The binder covered a surface formed by one helix of the target and the loop at its N-terminus, where a patch of hydrophobic side chains was bordered by charged ones. The target was the effector binding domain of a bacterial transcription activator from Rhodobacterales.

Target sequence: MTDIPALEGSMSLPRIQHFPEQPVLVRHADLSMAEIASIDSKGSAILQDVLSYLDANGIEERGAAFFRYDVVDMDGVMSMSFGAQVAEGTLGSDDIRAEILPAGRYVTLNHHGHPDELYDVTVMLMAWAEVRGLRWDVEETPAGDRFAARLEFYHNGPEDPPEQWTSEIRIRLRD

Starting minibinder, 70 residues: SSDEEVEAGIKEAIEEFLRDLEEIKKFMEKLDKEMPDPEDEAKKERILKMLLEAVWLEGVKRIEEAKAAQ

The predicted pose of the binder on its target:
């Protein structure tokens, strides 16, 4: 097809995978896309605060930390959740709440490289699903598109150079 | 499986691939309307290249699976 890769990093091919329910602790925040989109963004700071809470309370993470895109309006307010996977029954606080990521089928993709590439990768992933006739678990609302589970997991360490990040997109399909 | 079953499977895989290409065309036309800025041309090209590669490799896989079903 072409000799030149579309990315400076790399990505897996899109897949459909089944995941079980996963307990999480999350903090919710309404932010603009600009407040989410950079490494040192307000979104990143909120996630670090959640991870610091887990550490201070002796709560073990049971998987990668994540951003969850709850209600998407790219030109307005993004309703977001920031969190970590935890053991079943883990208690939160007033501002860091215990929730369950739903079981089901997800379209997934793993990416290695700078997180600035993730927007284009996500647009491609959503196009791939549309081409396949797949339907997201999403509802249109006046506030934007409400996803049941649209996730970015970060599998890298916090001090890893951005060009070496390992990230995972998971977006839940309608049953 | 018979030679007829393999041939039908390959035909079906090719037809799916051709439908995928038509849907990609529709998606890119929509994207061109949503991203009219010249600065976005490189981004659209990257998205298309990634999408075509994914769909192409899946099409090849479907054909290989049809042949293996014999």
């Amino acid at each position: 097809m072409t000799d030149i890769p579309a990315l400076e990093g790399s990505m897996s091919l899109p897949r459909i995978q089944h995941f079980p329910e996963q307990p999480v602790l999350v903090r919710h925040a309404d932010l603009s896309m600009a407040e989410i989109a950079s490494i040192d963004s307000k979104g990143s700071a909120i996630l670090q605060d959640v991870l610091s809470y887990l550490d201070a309370n002796g709560i073990e993470e049971r998987g990668a930390a994540f951003f969850r895109y709850d209600v998407v309006d790219m030109d307005g307010v993004m309703s977001m959740s920031f969190g970590a996977q935890v053991a079943e029954g883990t208690l939160g606080s007033d501002d860091i709440r215990a929730e369950i990521l739903p079981a089901g089928r997800y379209v997934t993709l793993n990416h290695h490289g700078h997180p600035d590439e993730l927007y284009d990768v996500t647009v491609m992933l959503m196009a791939w699903a549309e081409v396949r006739g797949l339907r997201w678990d999403v509802e249109e609302t006046p506030a934007g598109d409400r996803f049941a589970a649209r996730l970015e997991f970060y599998h890298n360490g916090p001090e890893d150079p951005p060009e070496q990040w390992t990230s995972e997109i998971r977006i839940r399909l309608r049953d | 499986s018979s030679d007829e079953e393999v041939e039908a499977g390959i035909k079906e895989a090719i037809e799916e691939f051709l439908r995928d290409l038509e849907e990609i065309k529709k998606f890119m036309e929509k994207l061109d309307k949503e991203m009219p800025d010249p600065e976005d041309e490189a981004k659209k090209e990257r998205i298309l290249k990634m999408l075509l590669e994914a769909v192409w490799l899946e099409g090849v896989k479907r054909i290989e699976e049809a042949k293996a079903a014999q």

The binder's second helix laid Ile47, Met50 and Leu51 across the patch around target Met124 and Trp128, while its Arg46 and Glu58 formed salt bridges with target Asp120 and Arg132, respectively. The first helix ran along target Ala127, Glu130 and Val131. All structures and changes in binding described here were computed, and none was measured. Each design was made from, and compared with, the best one so far, called the working design.

## Design 1

Editing Arg46 to Lys, Met50 to Trp and Val55 to Gln in the second helix gave a poorer predicted binder, and the starting design was retained. Lys46 lacked the arginine's salt bridge to target Asp120. Trp50 reached target Ile4, Pro14 and Trp128 but left Leu7, Asp120 and Val121. Gln55 hydrogen-bonded to target Arg132, which lost its pairing with binder Asp20. The lost salt bridges may have outweighed the gains, though no edit was tested alone.

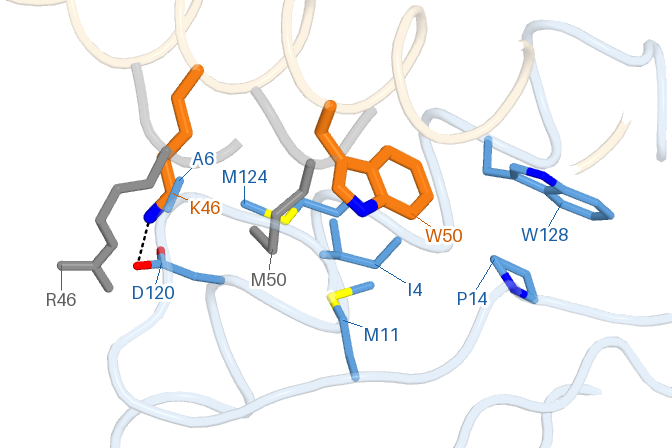
Met50 to Trp and Arg46 to Lys, with old side chains gray, new ones orange and target residues, including Asp120, Met124 and Trp128, blue. Throughout, dashed lines are the polar contacts of just the one model drawn; the text follows the consensus of the predictions, so the two can differ.

## Design 2

With Lys43 to Arg and Val55 to Glu, predicted affinity rose, and both edits were carried forward. The original second-helix residues had only grazed the target. Arg43 now lay against target Tyr119 and formed a salt bridge with Asp120, while Glu55 paired with target Arg132. Complementary charge at both ends of the patch probably accounted for the gain.

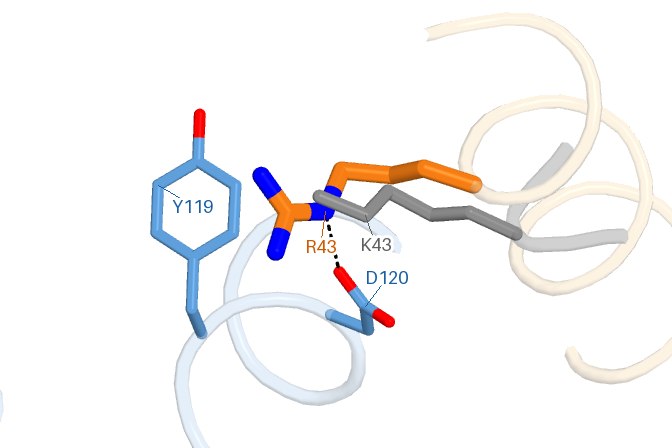
Lys43 to Arg beside target Tyr119 and Asp120.

## Design 3

Asp20 to Leu, Glu34 to Arg and Lys61 to Glu left predicted affinity about level and were not adopted. In the first helix, Leu20 stayed against target Val131 but gave up the salt bridge to Arg132, and position 34 remained without a lasting contact. Glu61, in the second helix, met target Met1. Small gains and losses may have cancelled.

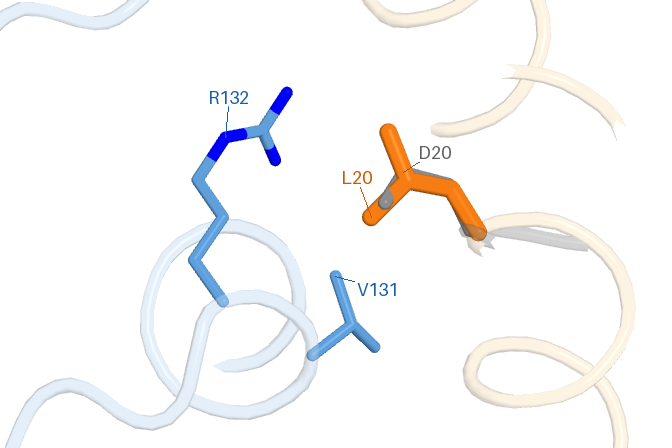
Asp20 to Leu near target Val131 and Arg132.

## Design 4

The combination of Asp20 to Leu, Phe27 to Tyr and Lys61 to Leu came out ahead in the prediction and became the working design. Phe27 had touched target Val123 and Ala127, whereas the slightly longer tyrosine lay along Ala127, Glu130 and Val131. Leu20 exchanged the salt bridge with target Arg132 for packing against it, and Leu61 brushed target Leu13. Since Leu20 had also appeared in the level Design 3, Tyr27 and Leu61 were the likelier contributors, although neither was isolated.

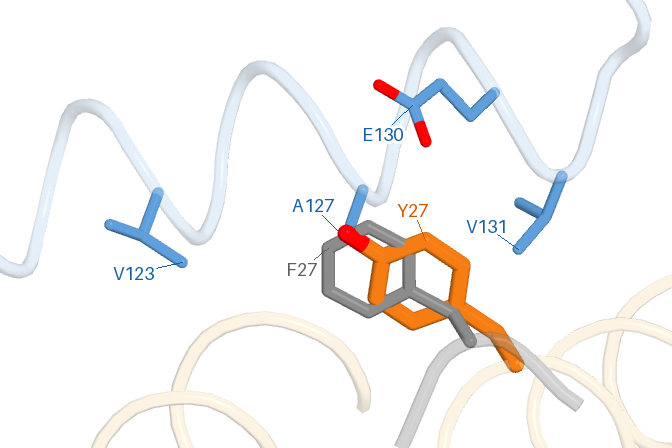
Phe27 to Tyr with target Val123, Ala127, Glu130 and Val131.

## Design 5

Met50 to Leu together with Leu61 to Glu lowered predicted affinity, so neither was kept. Leu50 touched the same target residues as the methionine, including Leu7, Met11 and Met124, and Glu61 only skimmed target Leu13 and Arg15. Minor contacts were both gained and lost elsewhere, leaving no clear explanation for the fall.

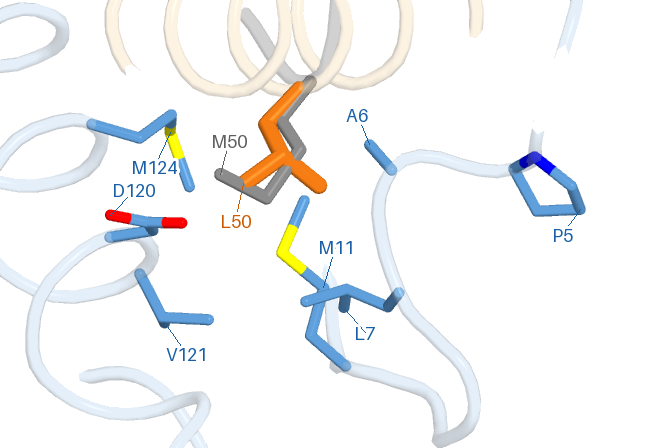
Met50 to Leu among target Leu7, Met11, Val121 and Met124.

## Design 6

When Met50 to Leu was paired with Glu58 to Gly, the design came out behind in the prediction and was set aside. Leu50 kept most of the methionine's contacts, apart from target Leu7. Glu58 had rested against target Leu13, hydrogen-bonded to Trp128 and formed a salt bridge with Arg132, and glycine retained only a faint touch on Leu13. That loss was a plausible cause, perhaps compounded by glycine's tendency to destabilize helices.

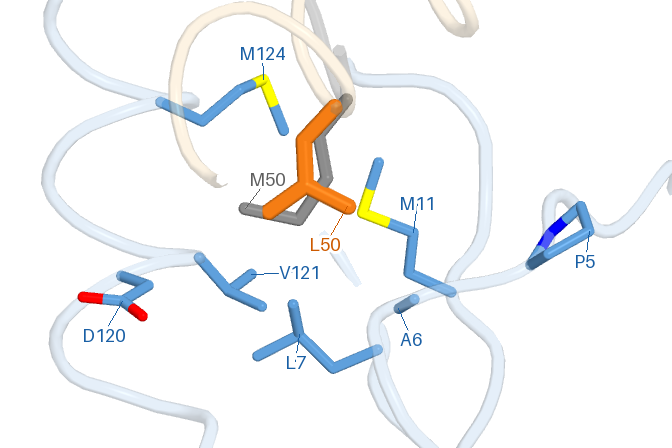
Met50 to Leu with target Ala6, Leu7, Met11 and Met124.

## Design 7

Glu23 to Val and Leu57 to Lys made a poorer predicted binder, and the working design stood. Val23, in the first helix, hardly reached target Val131, where the glutamate had rested. Lys57, in the second, kept target Leu13 but lost Thr2 and Ile4. Binder Leu20 also came away from target Val131 and Arg132, suggesting looser packing along both helices.

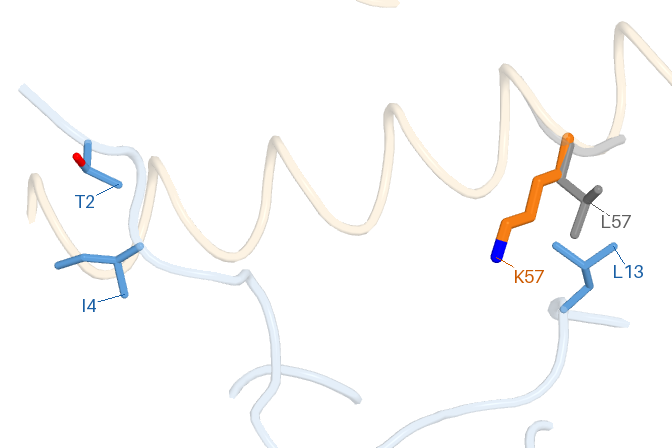
Leu57 to Lys beside target Thr2, Ile4 and Leu13.

## Design 8

After Met50 to Leu and Leu57 to Ala, predicted affinity was essentially unchanged, and the edits were not taken up. Leu50 reproduced the methionine's contacts. Ala57 kept target Ile4 but lost Thr2 and Leu13, while binder Ala54 gained contact with target Pro14. A large side chain at 57 therefore seemed dispensable here, and the setbacks in Designs 5 and 6 may have owed more to the edits accompanying Leu50.

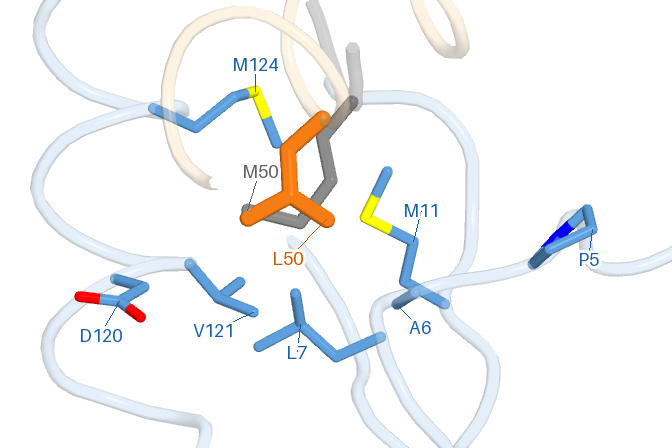
Met50 to Leu against target Leu7, Met11, Asp120 and Met124.

## Design 9

With Arg19 to Pro, Leu20 to Phe and Leu51 to Ala, predicted affinity fell sharply, and all were discarded. Ala51 still met target Met124 but no longer reached Trp128, and binder Glu58 lost its hydrogen bond to that tryptophan. Phe20 touched target Trp128 in place of Arg132. Arg19 had made little contact, but proline lacks the backbone hydrogen-bond donor that a helix uses. Both a distorted first helix and disturbed packing around target Trp128 could have contributed.

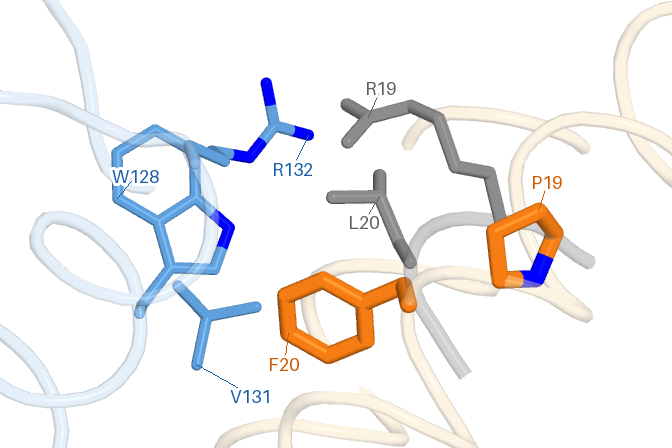
Leu20 to Phe and Arg19 to Pro with target Trp128, Val131 and Arg132.

## Design 10

Arg46 to Ile, Ile47 to Arg and Ala54 to Phe came out far behind in the prediction and were dropped. The binder could not be placed reliably, so only the earlier contacts offered clues. Isoleucine could not replace the salt bridge from Arg46 to target Asp120, and Arg47 put a charge where Ile47 had lain on hydrophobic target Val123 and Met124. Phe54 may also have crowded the target loop near Leu13 and Pro14.

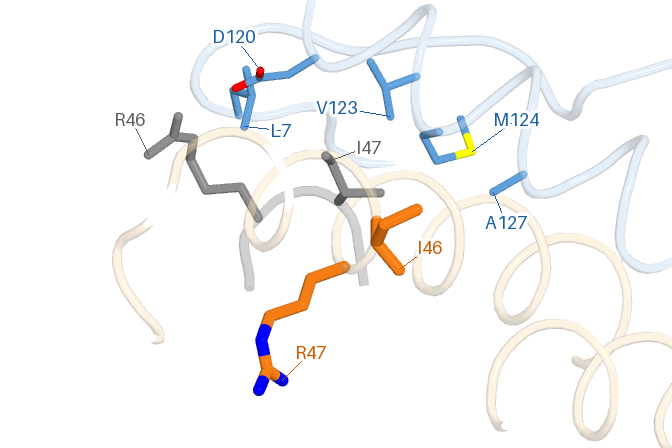
Ile47 to Arg and Arg46 to Ile, laid onto the working design's pose, with target Asp120, Val123 and Met124.

## Design 11

Met50 to Val with Glu58 to Ser produced a much poorer predicted binder, which was not kept. Its position on the target was uncertain. Valine, short and branched near the backbone, probably could not fill the methionine's space between target Met11 and Met124. Serine lacked the charge and reach with which Glu58 had engaged target Arg132 and Trp128.

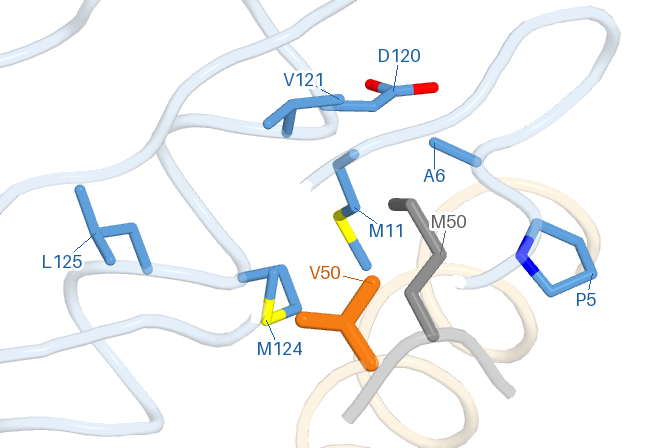
Met50 to Val, overlaid on the working design's pose, near target Met11, Val121 and Met124.

## Design 12

The edits Ile24 to Trp and Arg43 to Met brought a steep fall in predicted affinity and were rejected. No dependable model of the complex emerged. Uncharged methionine could not sustain the salt bridge from Arg43 to target Asp120, and tryptophan may have been too bulky where Ile24 had met target Val131.

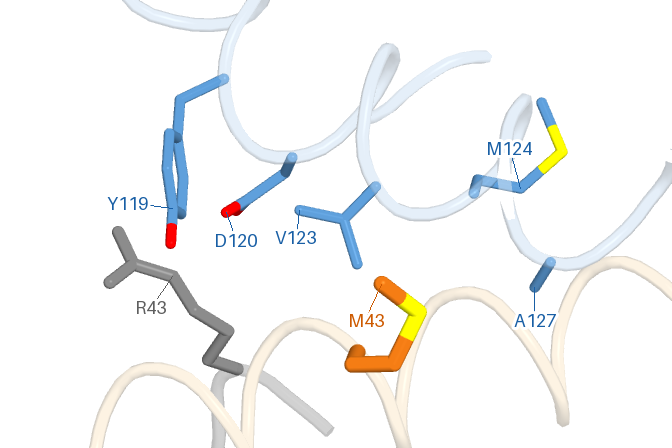
Arg43 to Met, placed on the working design's pose, beside target Tyr119, Asp120 and Val123.

## Design 13

Glu23 to Pro and Ile24 to Val, neighbours in the first helix, came out behind in the prediction, leaving the working design in place. Pro23 still touched target Val131, but the shorter Val24 scarcely did, and binder Tyr27 lost that contact. New contacts with target Val123 and Ala127 apparently did not compensate, and proline may have strained the helix.

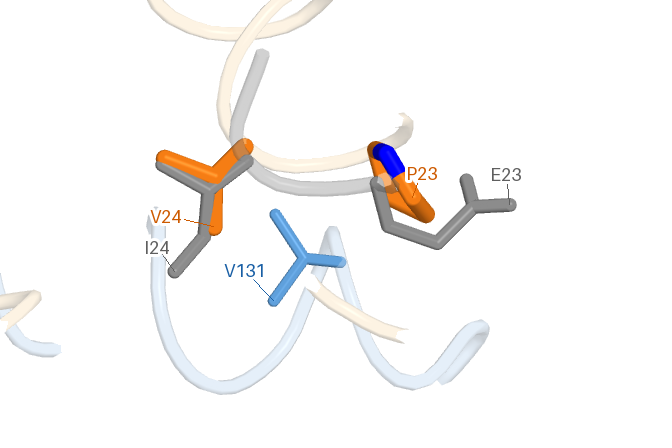
Glu23 to Pro and Ile24 to Val next to target Val131.

## Design 14

Lys30 to Arg and Met50 to Phe yielded a better predicted binder, which became the working design. Phe50 kept target Leu7, Met11 and Met124 and exchanged Ala6, Asp120 and Val121 for Pro14 and Leu109. The binder shifted, and its Arg46 gained salt bridges to target Glu8 and Glu117. In the first helix, Arg30 lost the lysine's pairing with target Glu130 and found no stable partner. The fit of the aromatic ring in a hydrophobic pocket, with the accompanying shift, was thus the likelier source of the gain, though the edits were not separated.

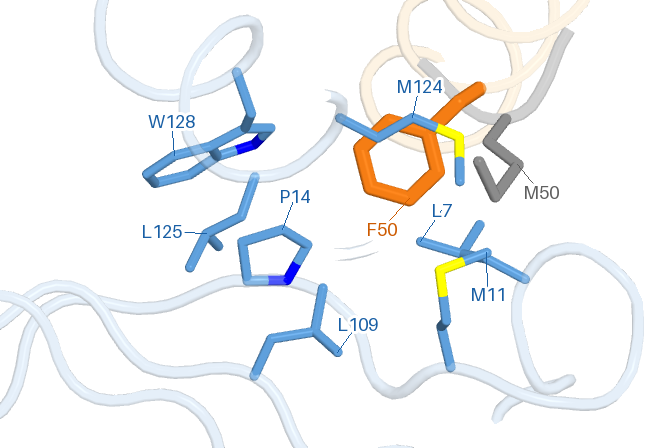
Met50 to Phe among target Leu7, Met11, Pro14, Leu109 and Met124.

## Design 15

On editing Phe50 to Leu and Leu61 to Glu, predicted affinity fell a long way, and neither edit was retained. Leu50 did not reach target Pro14 or Leu109, the binder moved, and its Arg46 lost the salt bridges to target Glu8 and Glu117. Glu61 made only glancing contact. This sequence differed from Design 5 only at position 30, so the larger deficit probably reflected comparison with a working design that now carried Phe50.

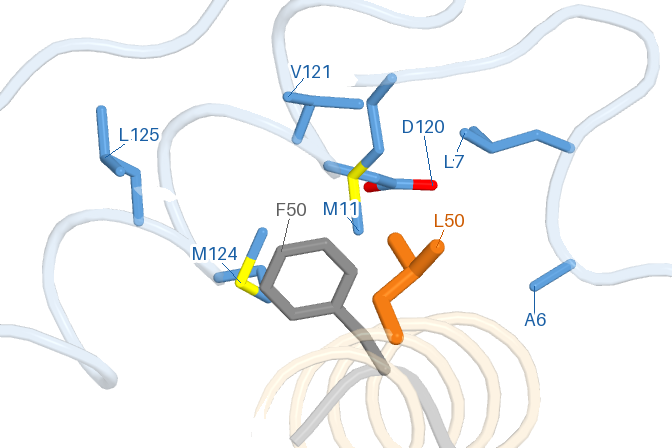
Phe50 to Leu with target Ala6, Leu7, Met11 and Met124.

## Design 16

Phe50 to Leu combined with Leu57 to Tyr came out behind in the prediction and was not adopted. Leu50 again lost target Pro14 and Leu109, and a shift again parted binder Arg46 from target Glu8 and Glu117. Tyr57 kept target Ile4 and traded Leu13 for Pro5, while binder Arg30 paired with target Glu130. The repeated pattern suggested that the additional Arg46 salt bridges depended on phenylalanine at 50.

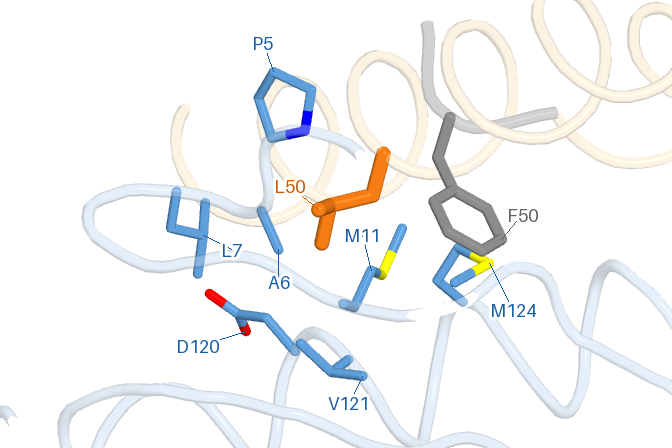
Phe50 to Leu beside target Leu7, Met11, Val121 and Met124.

## The final design and the target's preferences

Design 14 was the best overall and a far better predicted binder than the start, with a confidently modelled interface. It carried Asp20 to Leu, Phe27 to Tyr, Lys30 to Arg, Lys43 to Arg, Met50 to Phe, Val55 to Glu and Lys61 to Leu.

Final sequence: SSDEEVEAGIKEAIEEFLRLLEEIKKYMERLDKEMPDPEDEARKERILKFLLEAEWLEGVLRIEEAKAAQ

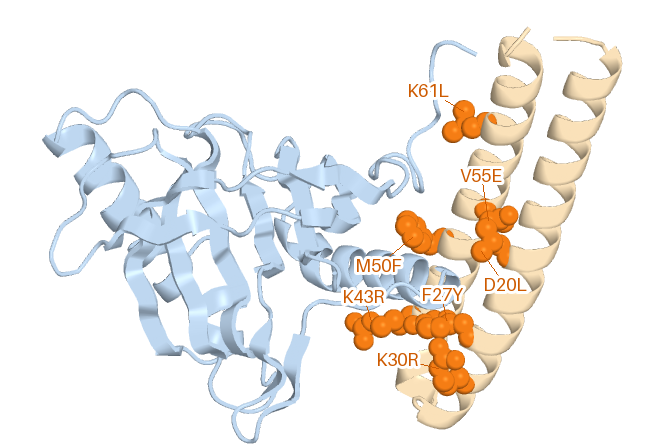
The final complex, with the target pale blue, the binder pale orange and side chains that differ from the start as orange spheres.

Because edits always came in groups, preferences at single positions were inferred. The predictions favored a hydrophobic centre on the binder's second helix, with Phe50 in the pocket lined by target Met11, Pro14, Leu109 and Met124, flanked by binder Ile47 and Leu51. They also favored complementary charges at either end: Arg43 and Arg46 facing the acidic region around target Asp120, and Glu55 and Glu58 facing target Arg132, with Glu58 also accepting a hydrogen bond from target Trp128. On the first helix, Leu20, Glu23, Ile24 and Tyr27 supplied packing around target Val131.

Designs fared worse in the prediction when they replaced Phe50 with leucine, put valine or tryptophan at that position, or gave up the salt bridges at 43, 46 or 58. The predictions likewise argued against a charge at 47, a truncated side chain at 51, large aromatic rings at 24 or 54, and proline within the first helix.